# Tuning a minibinder against an Aerococcus phage tail terminator

The target, a phage tail terminator family protein from Aerococcus: MDLTLSIINELASLFPDNTFYQEQMEQGFSEPCFYVYPISATQDPLLTTRNYRKRLYCATWFPDTSLDTTMEQLETMSDRLMNEFKFLHDDKLHILSKDLKVQDGVIVMTFSIRYVIKEVPDESTKMQDLTEKGELKNG

The starting minibinder, 68 residues long: NPPPMRFPKSIRVEKLTPAEADGDKKYVVIMTMVDEYGDESDDLLYVPERIAKKFETAWNALKDMLGQ

Structure prediction before any mutation:
């Protein structure tokens, strides 16, 4: 699961006039743009074979400073992020715990995504050992 | 297996020499990333001065938002 790509795809569907960056800027810096990166990942047990994963992300938004409307852009984008960026349609996951700050002419937004994963025991190793040893099953 | 996920540890900015600069991109933002195994690597973003300052301020704002 590539959540960073899913986040970028969702933001791009909402704000198609933006450039999106997640790593080194090989094509240079273009405004308006989002810069998206993970902050942390945690996991808590839910059931014997199931775990909750939580990923915390940052999206920084740079307005188009070639326009004489930076304050209006910041207000408008802040409202749209809070009202419209709520769901990753590609993954069917909710955007949780959104926090947004405007600082020095940019938006800094943090948010989290939680999902359940199922751990699968390493049965392939056991089945491989059984096959090689003519029906021996370890486990 | 996919490559390990990396997380930013720190950001710093450095002014490029005239020989290193590319037009108005006279600064580099250096993001030190750390993966889940503790291995560090740097991501470099070549930007104008005003953008470099905004990355520094955004990083400080992020740390405040996280209580760090």
């Amino acid at each position: 699961m590539d959540l960073t790509l899913s986040i970028i795809n969702e933001l791009a569907s909402l704000f198609p006039d933006n450039t999106f960056y997640q790593e080194q800027m090989e094509q240079g810096f273009s405004e308006p743009c989002f810069y998206v990166y993970p902050i942390s990942a945690t996991q808590d047990p839910l059931l014997t074979t199931r775990n909750y994963r939580k990923r915390l992300y940052c999206a920084t938004w740079f307005p188009d400073t070639s326009l004489d409307t930076t304050m209006e852009q910041l207000e408008t984008m802040s409202d749209r992020l809070m009202n419209e960026f709520k769901f990753l349609h590609d993954d069917k996951l909710h955007i949780l715990s959104k926090d947004l700050k405007v600082q020095d002419g940019v938006i800094v937004m943090t948010f989290s995504i939680r999902y359940v994963i199922k751990e699968v025991p390493d049965e392939s190793t056991k089945m491989q050992d059984l096959t090689e040893k003519g029906e021996l099953k370890n486990g | 297996n996919p490559p390990p996920m990396r997380f930013p540890k720190s950001i710093r900015v450095e002014k490029l020499t005239p020989a290193e600069a590319d037009g108005d991109k006279k600064y580099v933002v250096i993001m030190t990333m750390v993966d889940e195994y503790g291995d560090e690597s740097d991501d470099l973003l070549y930007v104008p001065e005003r953008i470099a300052k905004k990355f520094e301020t955004a990083w400080n704002a992020l740390k405040d938002m996280l209580g760090q």

The site is a set of target strands and their neighboring loops. The binder's Met5, Phe7 and Pro8 lie along the target strand running from Tyr37 to Ala41. Its helix stretches from Arg50, which forms a salt bridge with target Glu31, past Phe55, beside target Tyr35 and Phe62, to Met65, near target Lys101 and Val108.

All structures and effects on binding described here are computed predictions, not laboratory measurements. Each candidate adds mutations to the current lead, the best binder so far, and is compared with it.

## 1. F7P/L44N/F55H

F7P/L44N/F55H, when placed in the starting design, shifts predicted binding unfavorably. Phe7 covers target Pro38 through Ala41, while proline reaches only Ile39. His55 keeps target Tyr35 but gives up Met25 and Phe62. Asn44 gains a backbone hydrogen bond to target Gln27, and the whole binder shifts. The lost phenylalanine contacts may outweigh that bond, and the starting design stays.

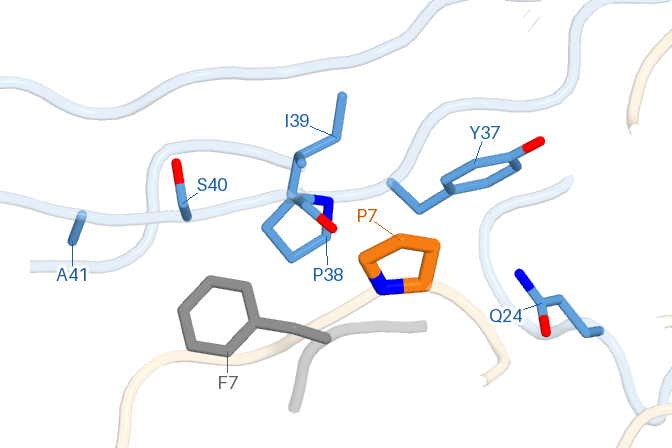
F7P near target Tyr37 through Ala41, with the old side chain gray, the new one orange and target residues blue. Only one of the repeated predictions is pictured each time, with dashes for its possible hydrogen bonds; the text counts only contacts that most of the models share.

## 2. K25L

Following K25L, the binder is expected to bind more tightly, making this the current lead. Lysine and leucine alike only graze target Gly28 and Phe29 from this loop, and some packing elsewhere is lost, so the contacts do not explain the gain.

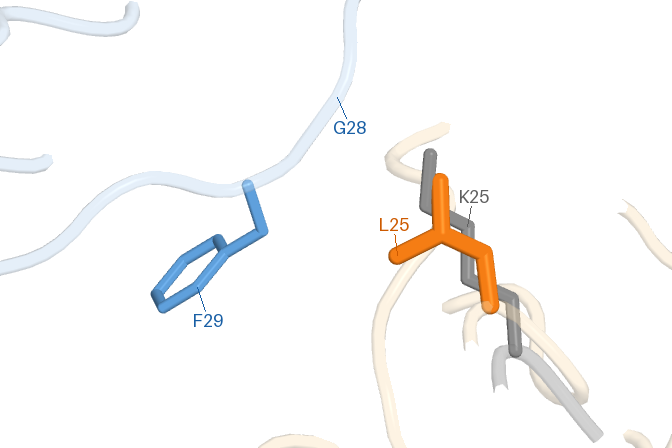
K25L beside target Gly28 and Phe29.

## 3. L44A/M65F

Under L44A/M65F, predicted affinity drops sharply. In the current lead, Leu44 only brushes target Met25, while Met65 nestles among target Asp99, Leu100, Lys101 and Val108. A rigid ring may not fit where flexible methionine does, but this candidate cannot be placed reliably on the target, so its contacts are unknown.

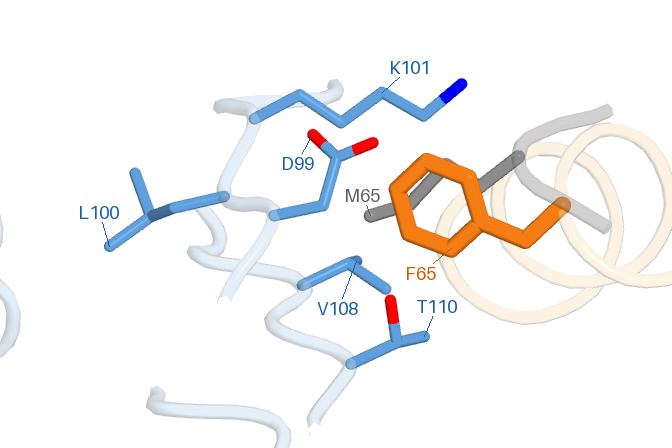
M65F with target Asp99, Leu100, Lys101 and Val108.

## 4. M31E/T57Y

The M31E/T57Y variant is predicted to bind far less strongly than the current lead. On the binder's second strand, Met31 rests against target Tyr35 and Tyr37; glutamate hydrogen-bonds to the former and leaves the latter. On the helix, Tyr57 keeps target Asp104 but loses Gln103. Partly burying a charge beside aromatic rings could be costly, though either mutation may be responsible.

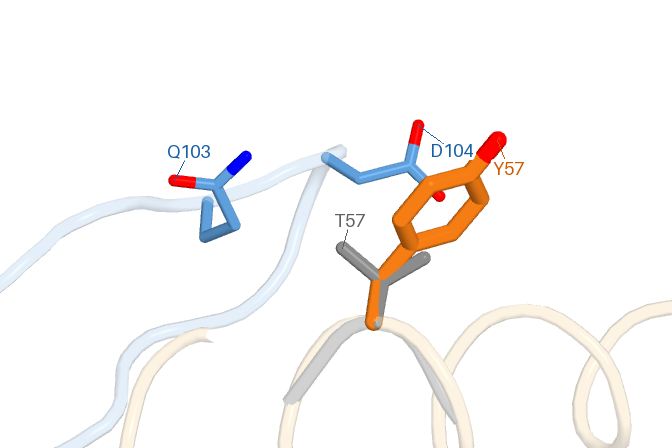
T57Y beside target Gln103 and Asp104.

## 5. P4W/F55H

Placed in the current lead, P4W/F55H worsens modelled binding. Binder position 4, in a loop, makes no lasting target contact with either side chain. His55 again holds target Tyr35 and loses Phe62, suggesting that a smaller, more polar ring suits this aromatic patch less well.

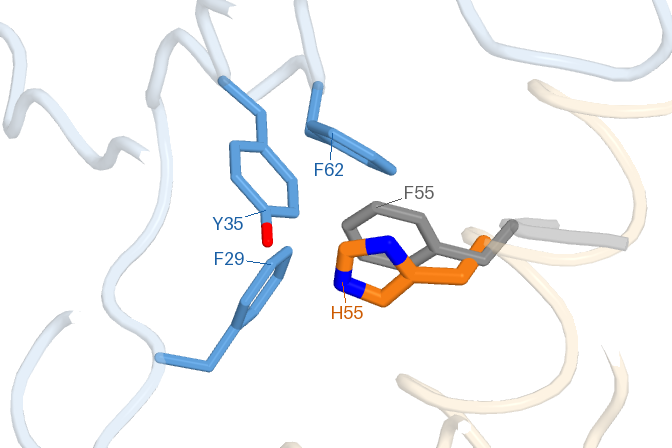
F55H among target Phe29, Tyr35 and Phe62.

## 6. P8L/A61T

With P8L/A61T, the binder is predicted to bind much more tightly, and both mutations join the current lead. Pro8 touches only target Tyr37. Leu8 adds target Ile39 and a backbone hydrogen bond with Pro38, plausibly because leucine has the amide hydrogen that proline lacks. On the helix, Ala61 meets only target Gln103, while the larger threonine also reaches Lys101 and Val108. The two contributions cannot be separated.

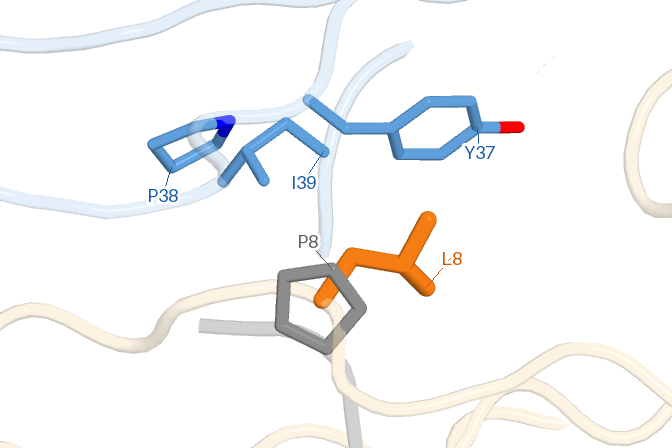
P8L along target Tyr37, Pro38 and Ile39.

## 7. Y37D/T61V/D64E

Under Y37D/T61V/D64E, computed affinity holds about steady, and the current lead stays. Valine, similar in shape to threonine, meets the same target Lys101, Gln103 and Val108, hinting that the Thr61 hydroxyl is dispensable. The binder's own position 37 has no stable contact before or after, and Glu64 loses only a glancing touch with target Lys101.

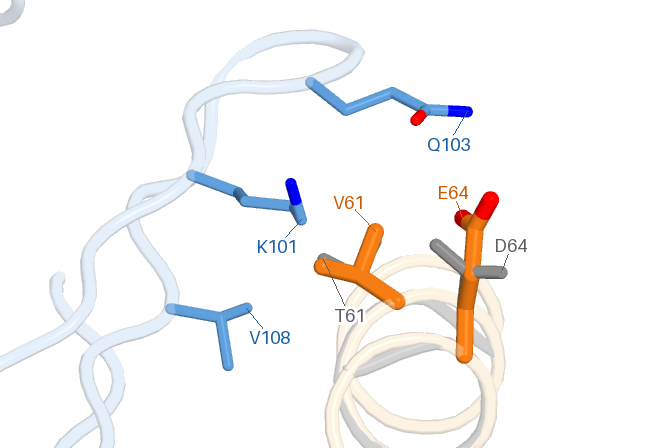
T61V/D64E near target Lys101, Gln103 and Val108.

## 8. D22E/M31I

In the prediction, D22E/M31I seems to bind about as strongly as the current lead and is not kept. Binder position 22 stays out of the interface. Ile31 retains target Tyr37 but drops methionine's contacts with Met25 and Tyr35. New packing elsewhere, including binder Ile11 against target Tyr37, may compensate.

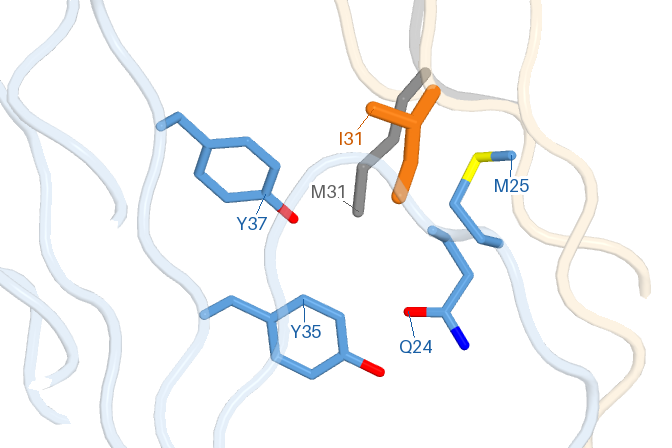
M31I with target Met25, Tyr35 and Tyr37.

## 9. M5T/L8Y

Adding M5T/L8Y to the current lead shifts predicted binding sharply for the worse. Met5 leans on target Pro38 and Arg55, whereas the shorter threonine merely skims Asp2 and Arg55. Tyr8 preserves the backbone bond to target Pro38 but loses Ile39. Both mutations give up nonpolar contact, a likely source of the penalty.

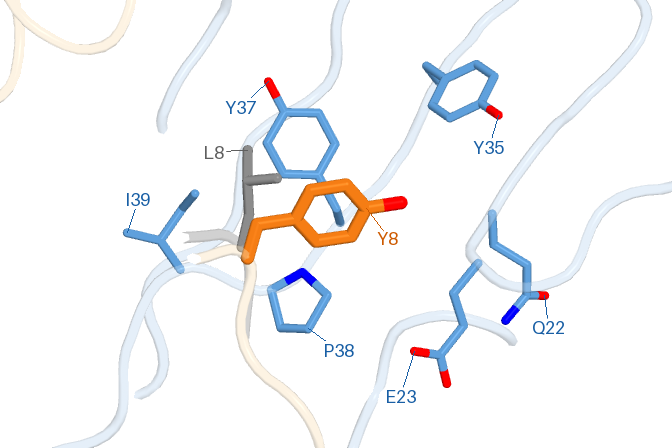
L8Y near target Tyr37, Pro38 and Ile39.

## 10. R50H/T61D

Following R50H/T61D, the binder is expected to bind far less tightly. The shorter His50 loses arginine's salt bridge to target Glu31 and hydrogen bond to Thr65. Asp61 gains a salt bridge with target Lys101 but leaves the nonpolar Val108. The new charge pair apparently cannot cover these losses.

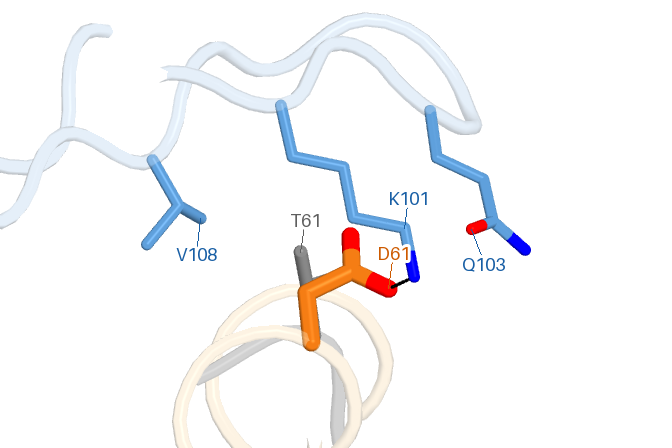
T61D beside target Lys101, Gln103 and Val108.

## 11. R6E/F7V/L8V

Under R6E/F7V/L8V, modelled affinity goes down. Arg6 forms a salt bridge with target Glu23, and glutamate puts a like charge there instead. Val7 no longer reaches target Ala41, and Val8 keeps its backbone bond but loses target Ile39. Repulsion and thinner packing along this first strand may both contribute.

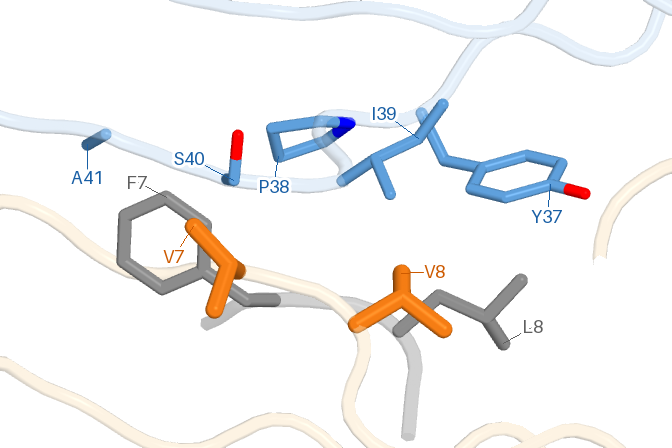
F7V/L8V along target Tyr37 through Ala41.

## 12. M31H/M33Y/Y37A

The M31H/M33Y/Y37A variant is predicted to bind more strongly and becomes the current lead. His31 gives up target Met25 and Tyr35 but adds a hydrogen bond to target Tyr37 while staying against its ring. Met33 hardly reaches target Glu23, whereas Tyr33 lies against both Glu23 and Tyr37. The binder's Ala37, like its predecessor, makes no steady contact. A closer fit around target Tyr37 is a plausible cause, though no mutation is tested alone.

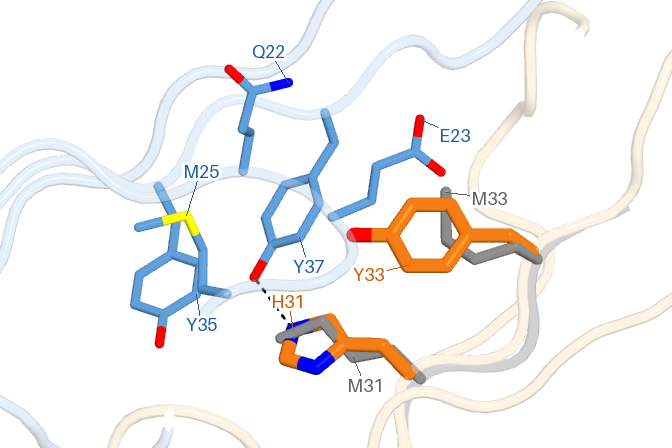
M31H/M33Y near target Glu23, Tyr35 and Tyr37.

## 13. R6Y

R6Y, placed in the current lead, makes predicted binding much worse. The salt bridge to target Glu23 disappears. Tyrosine instead contacts target Pro38, Ser40 and Ala41, with hydrogen bonds to the Ala41 backbone and Arg55. However, the binder shifts, and its Phe7 loses target Pro38 and Ile39. One residue's new contacts seem to come at its neighbors' expense.

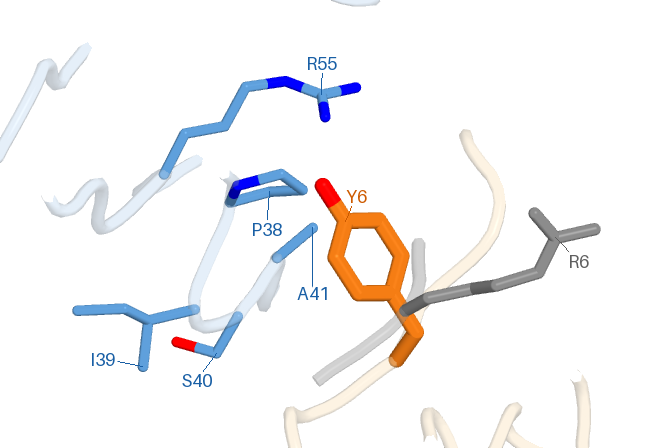
R6Y near target Pro38 through Ala41 and Arg55, with the old binder laid onto the new pose.

## 14. F55T/A58Y

After F55T/A58Y, the binder is expected to hold the target far less tightly. Phe55 sits among target Phe29, Tyr35 and Phe62, and threonine keeps none of them. Tyr58 presses against target Thr60 and Phe62 where alanine made only faint contact, and the binder moves. A ring one helical turn away appears to be no substitute for Phe55.

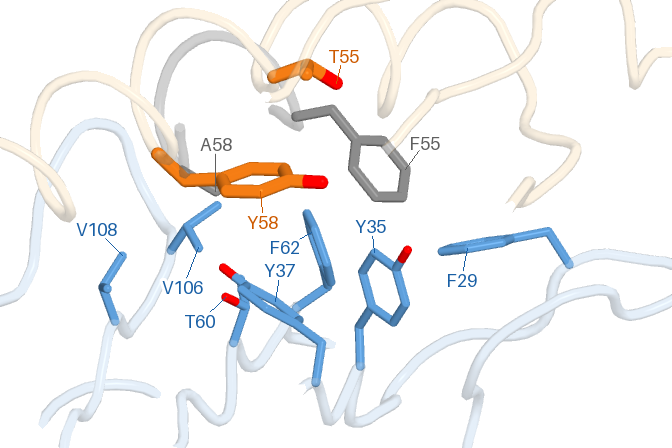
F55T/A58Y with target Phe29, Tyr35, Thr60 and Phe62.

## 15. F7M/L8M

Under F7M/L8M, computed affinity falls. Met7 loses target Ala41, and Met8 loses target Ile39 while keeping the backbone bond. Binder His31 also switches its hydrogen bond from target Tyr37 to Tyr35. Both replacements are hydrophobic, so shape probably matters on this strand too.

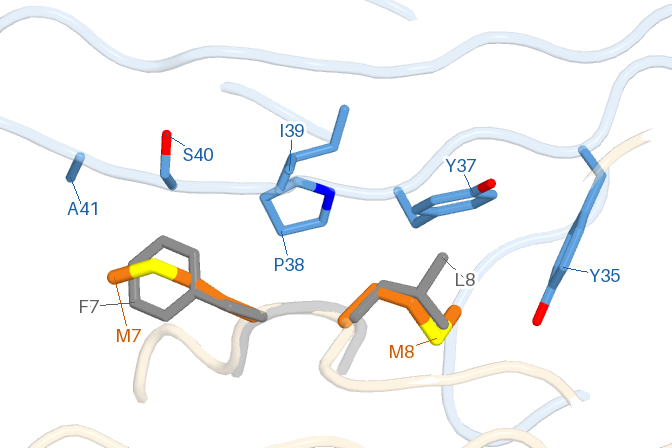
F7M/L8M along target Tyr37 through Ala41.

## 16. L44R

As modelled, the L44R variant seems to bind about as strongly as the current lead, which stays. This third-strand position hydrogen-bonds to target Gln27 through its backbone with either residue, which likely explains why the side chain matters little.

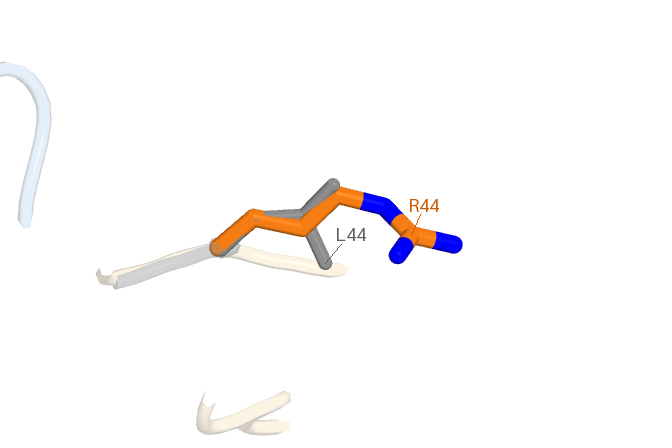
L44R, with no target residue close enough to draw.

## 17. F7D

Introducing F7D into the current lead greatly weakens predicted binding. Aspartate touches target Ser40 and hydrogen-bonds to the Ala41 backbone, but abandons Pro38 and Ile39. Binder Leu8 also loses its backbone bond to target Pro38. This single mutation is the clearest sign that position 7 needs a large nonpolar side chain.

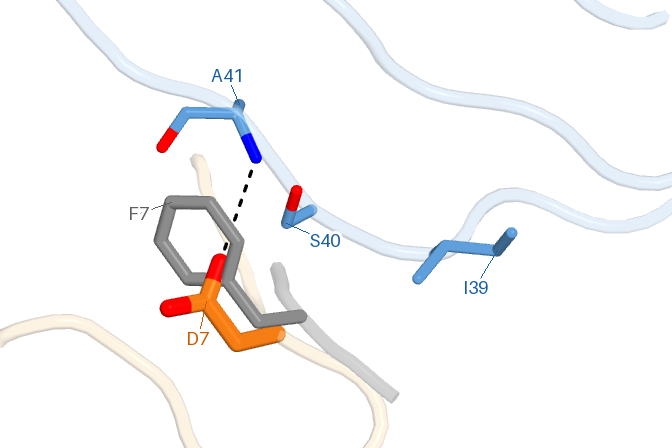
F7D near target Ile39, Ser40 and Ala41, with the old binder laid onto the new pose.

## 18. F7I/F55Y

Following F7I/F55Y, the binder is predicted to bind less tightly. Ile7 keeps target Pro38 and Ile39 but misses Ser40 and Ala41. Tyr55 keeps target Tyr35 and Phe62 but loses Phe29. Even these fairly conservative swaps cover less of the site, and either could account for the decline.

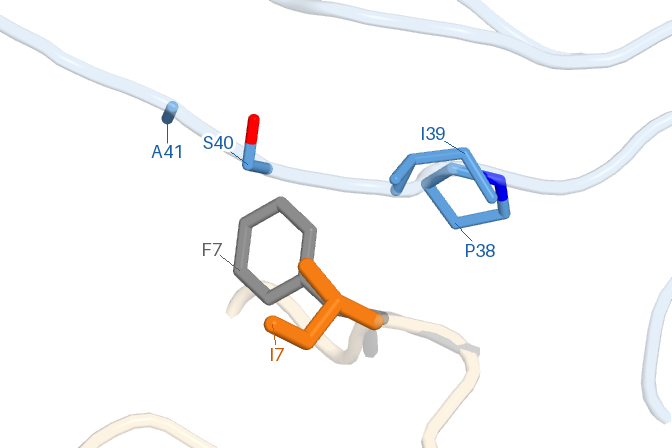
F7I along target Pro38 through Ala41.

## 19. D43E/L62W

Under D43E/L62W, predicted affinity goes down. Glu43 rests against target Gln24 without aspartate's hydrogen bond to its backbone. Leu62 touches only target Cys58, while tryptophan adds Tyr37, Ile39, Val108 and a hydrogen bond to Thr60. The lost bond or crowding could be to blame, but the contacts do not settle it.

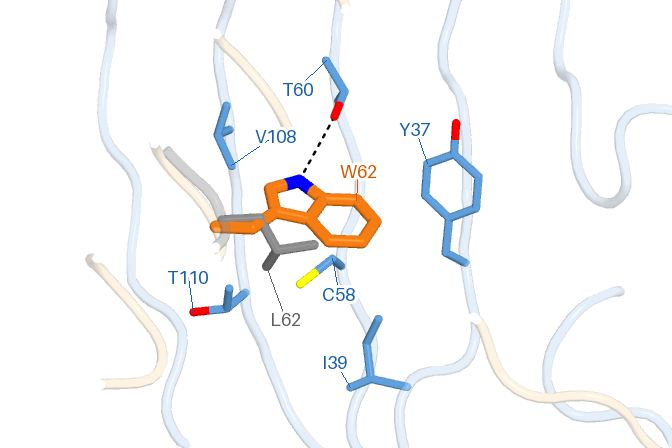
L62W among target Tyr37, Ile39, Cys58, Thr60 and Val108.

## The best design and what the target wants

Candidate 12 is the best overall. It carries P8L/K25L/M31H/M33Y/Y37A/A61T, has a confidently modelled interface and is predicted to bind far better than the start.

Its sequence: NPPPMRFLKSIRVEKLTPAEADGDLKYVVIHTYVDEAGDESDDLLYVPERIAKKFETAWNTLKDMLGQ

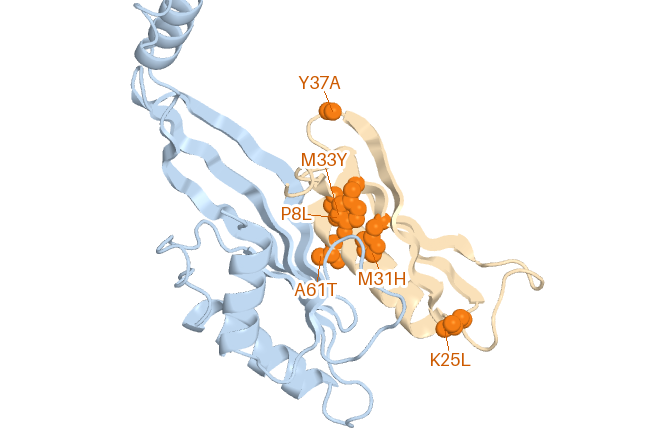
The final complex, with the target pale blue, the binder pale orange and side chains that differ from the start as orange spheres.

The predictions favor a first strand fitted closely to target Tyr37 through Ala41. That means a broad nonpolar ring at binder position 7 and leucine at 8, the only residue tried there that both bonds to the target backbone and reaches Ile39. Beside them, Met5 supplies a long nonpolar side chain and Arg6 a positive charge for target Glu23. On the second strand, His31 and Tyr33, favored as part of one set of mutations, place polar rings around target Tyr37.

On the helix, the predictions favor Arg50 opposite target Glu31, Phe55 in the aromatic patch, a small branched threonine or valine at 61, and flexible Met65. Loop residue Leu25 helps for unclear reasons, while binder positions 22, 37 and 64 appear tolerant, and 44 accepts arginine.

They argue against replacing Arg6 or Phe7 and, on evidence from combined mutations, against replacing Phe55, placing acids at 31 or 61, or adding bulky rings at 57, 58, 62 or 65. Extra contacts alone do not ensure better predicted binding, especially when they displace existing ones.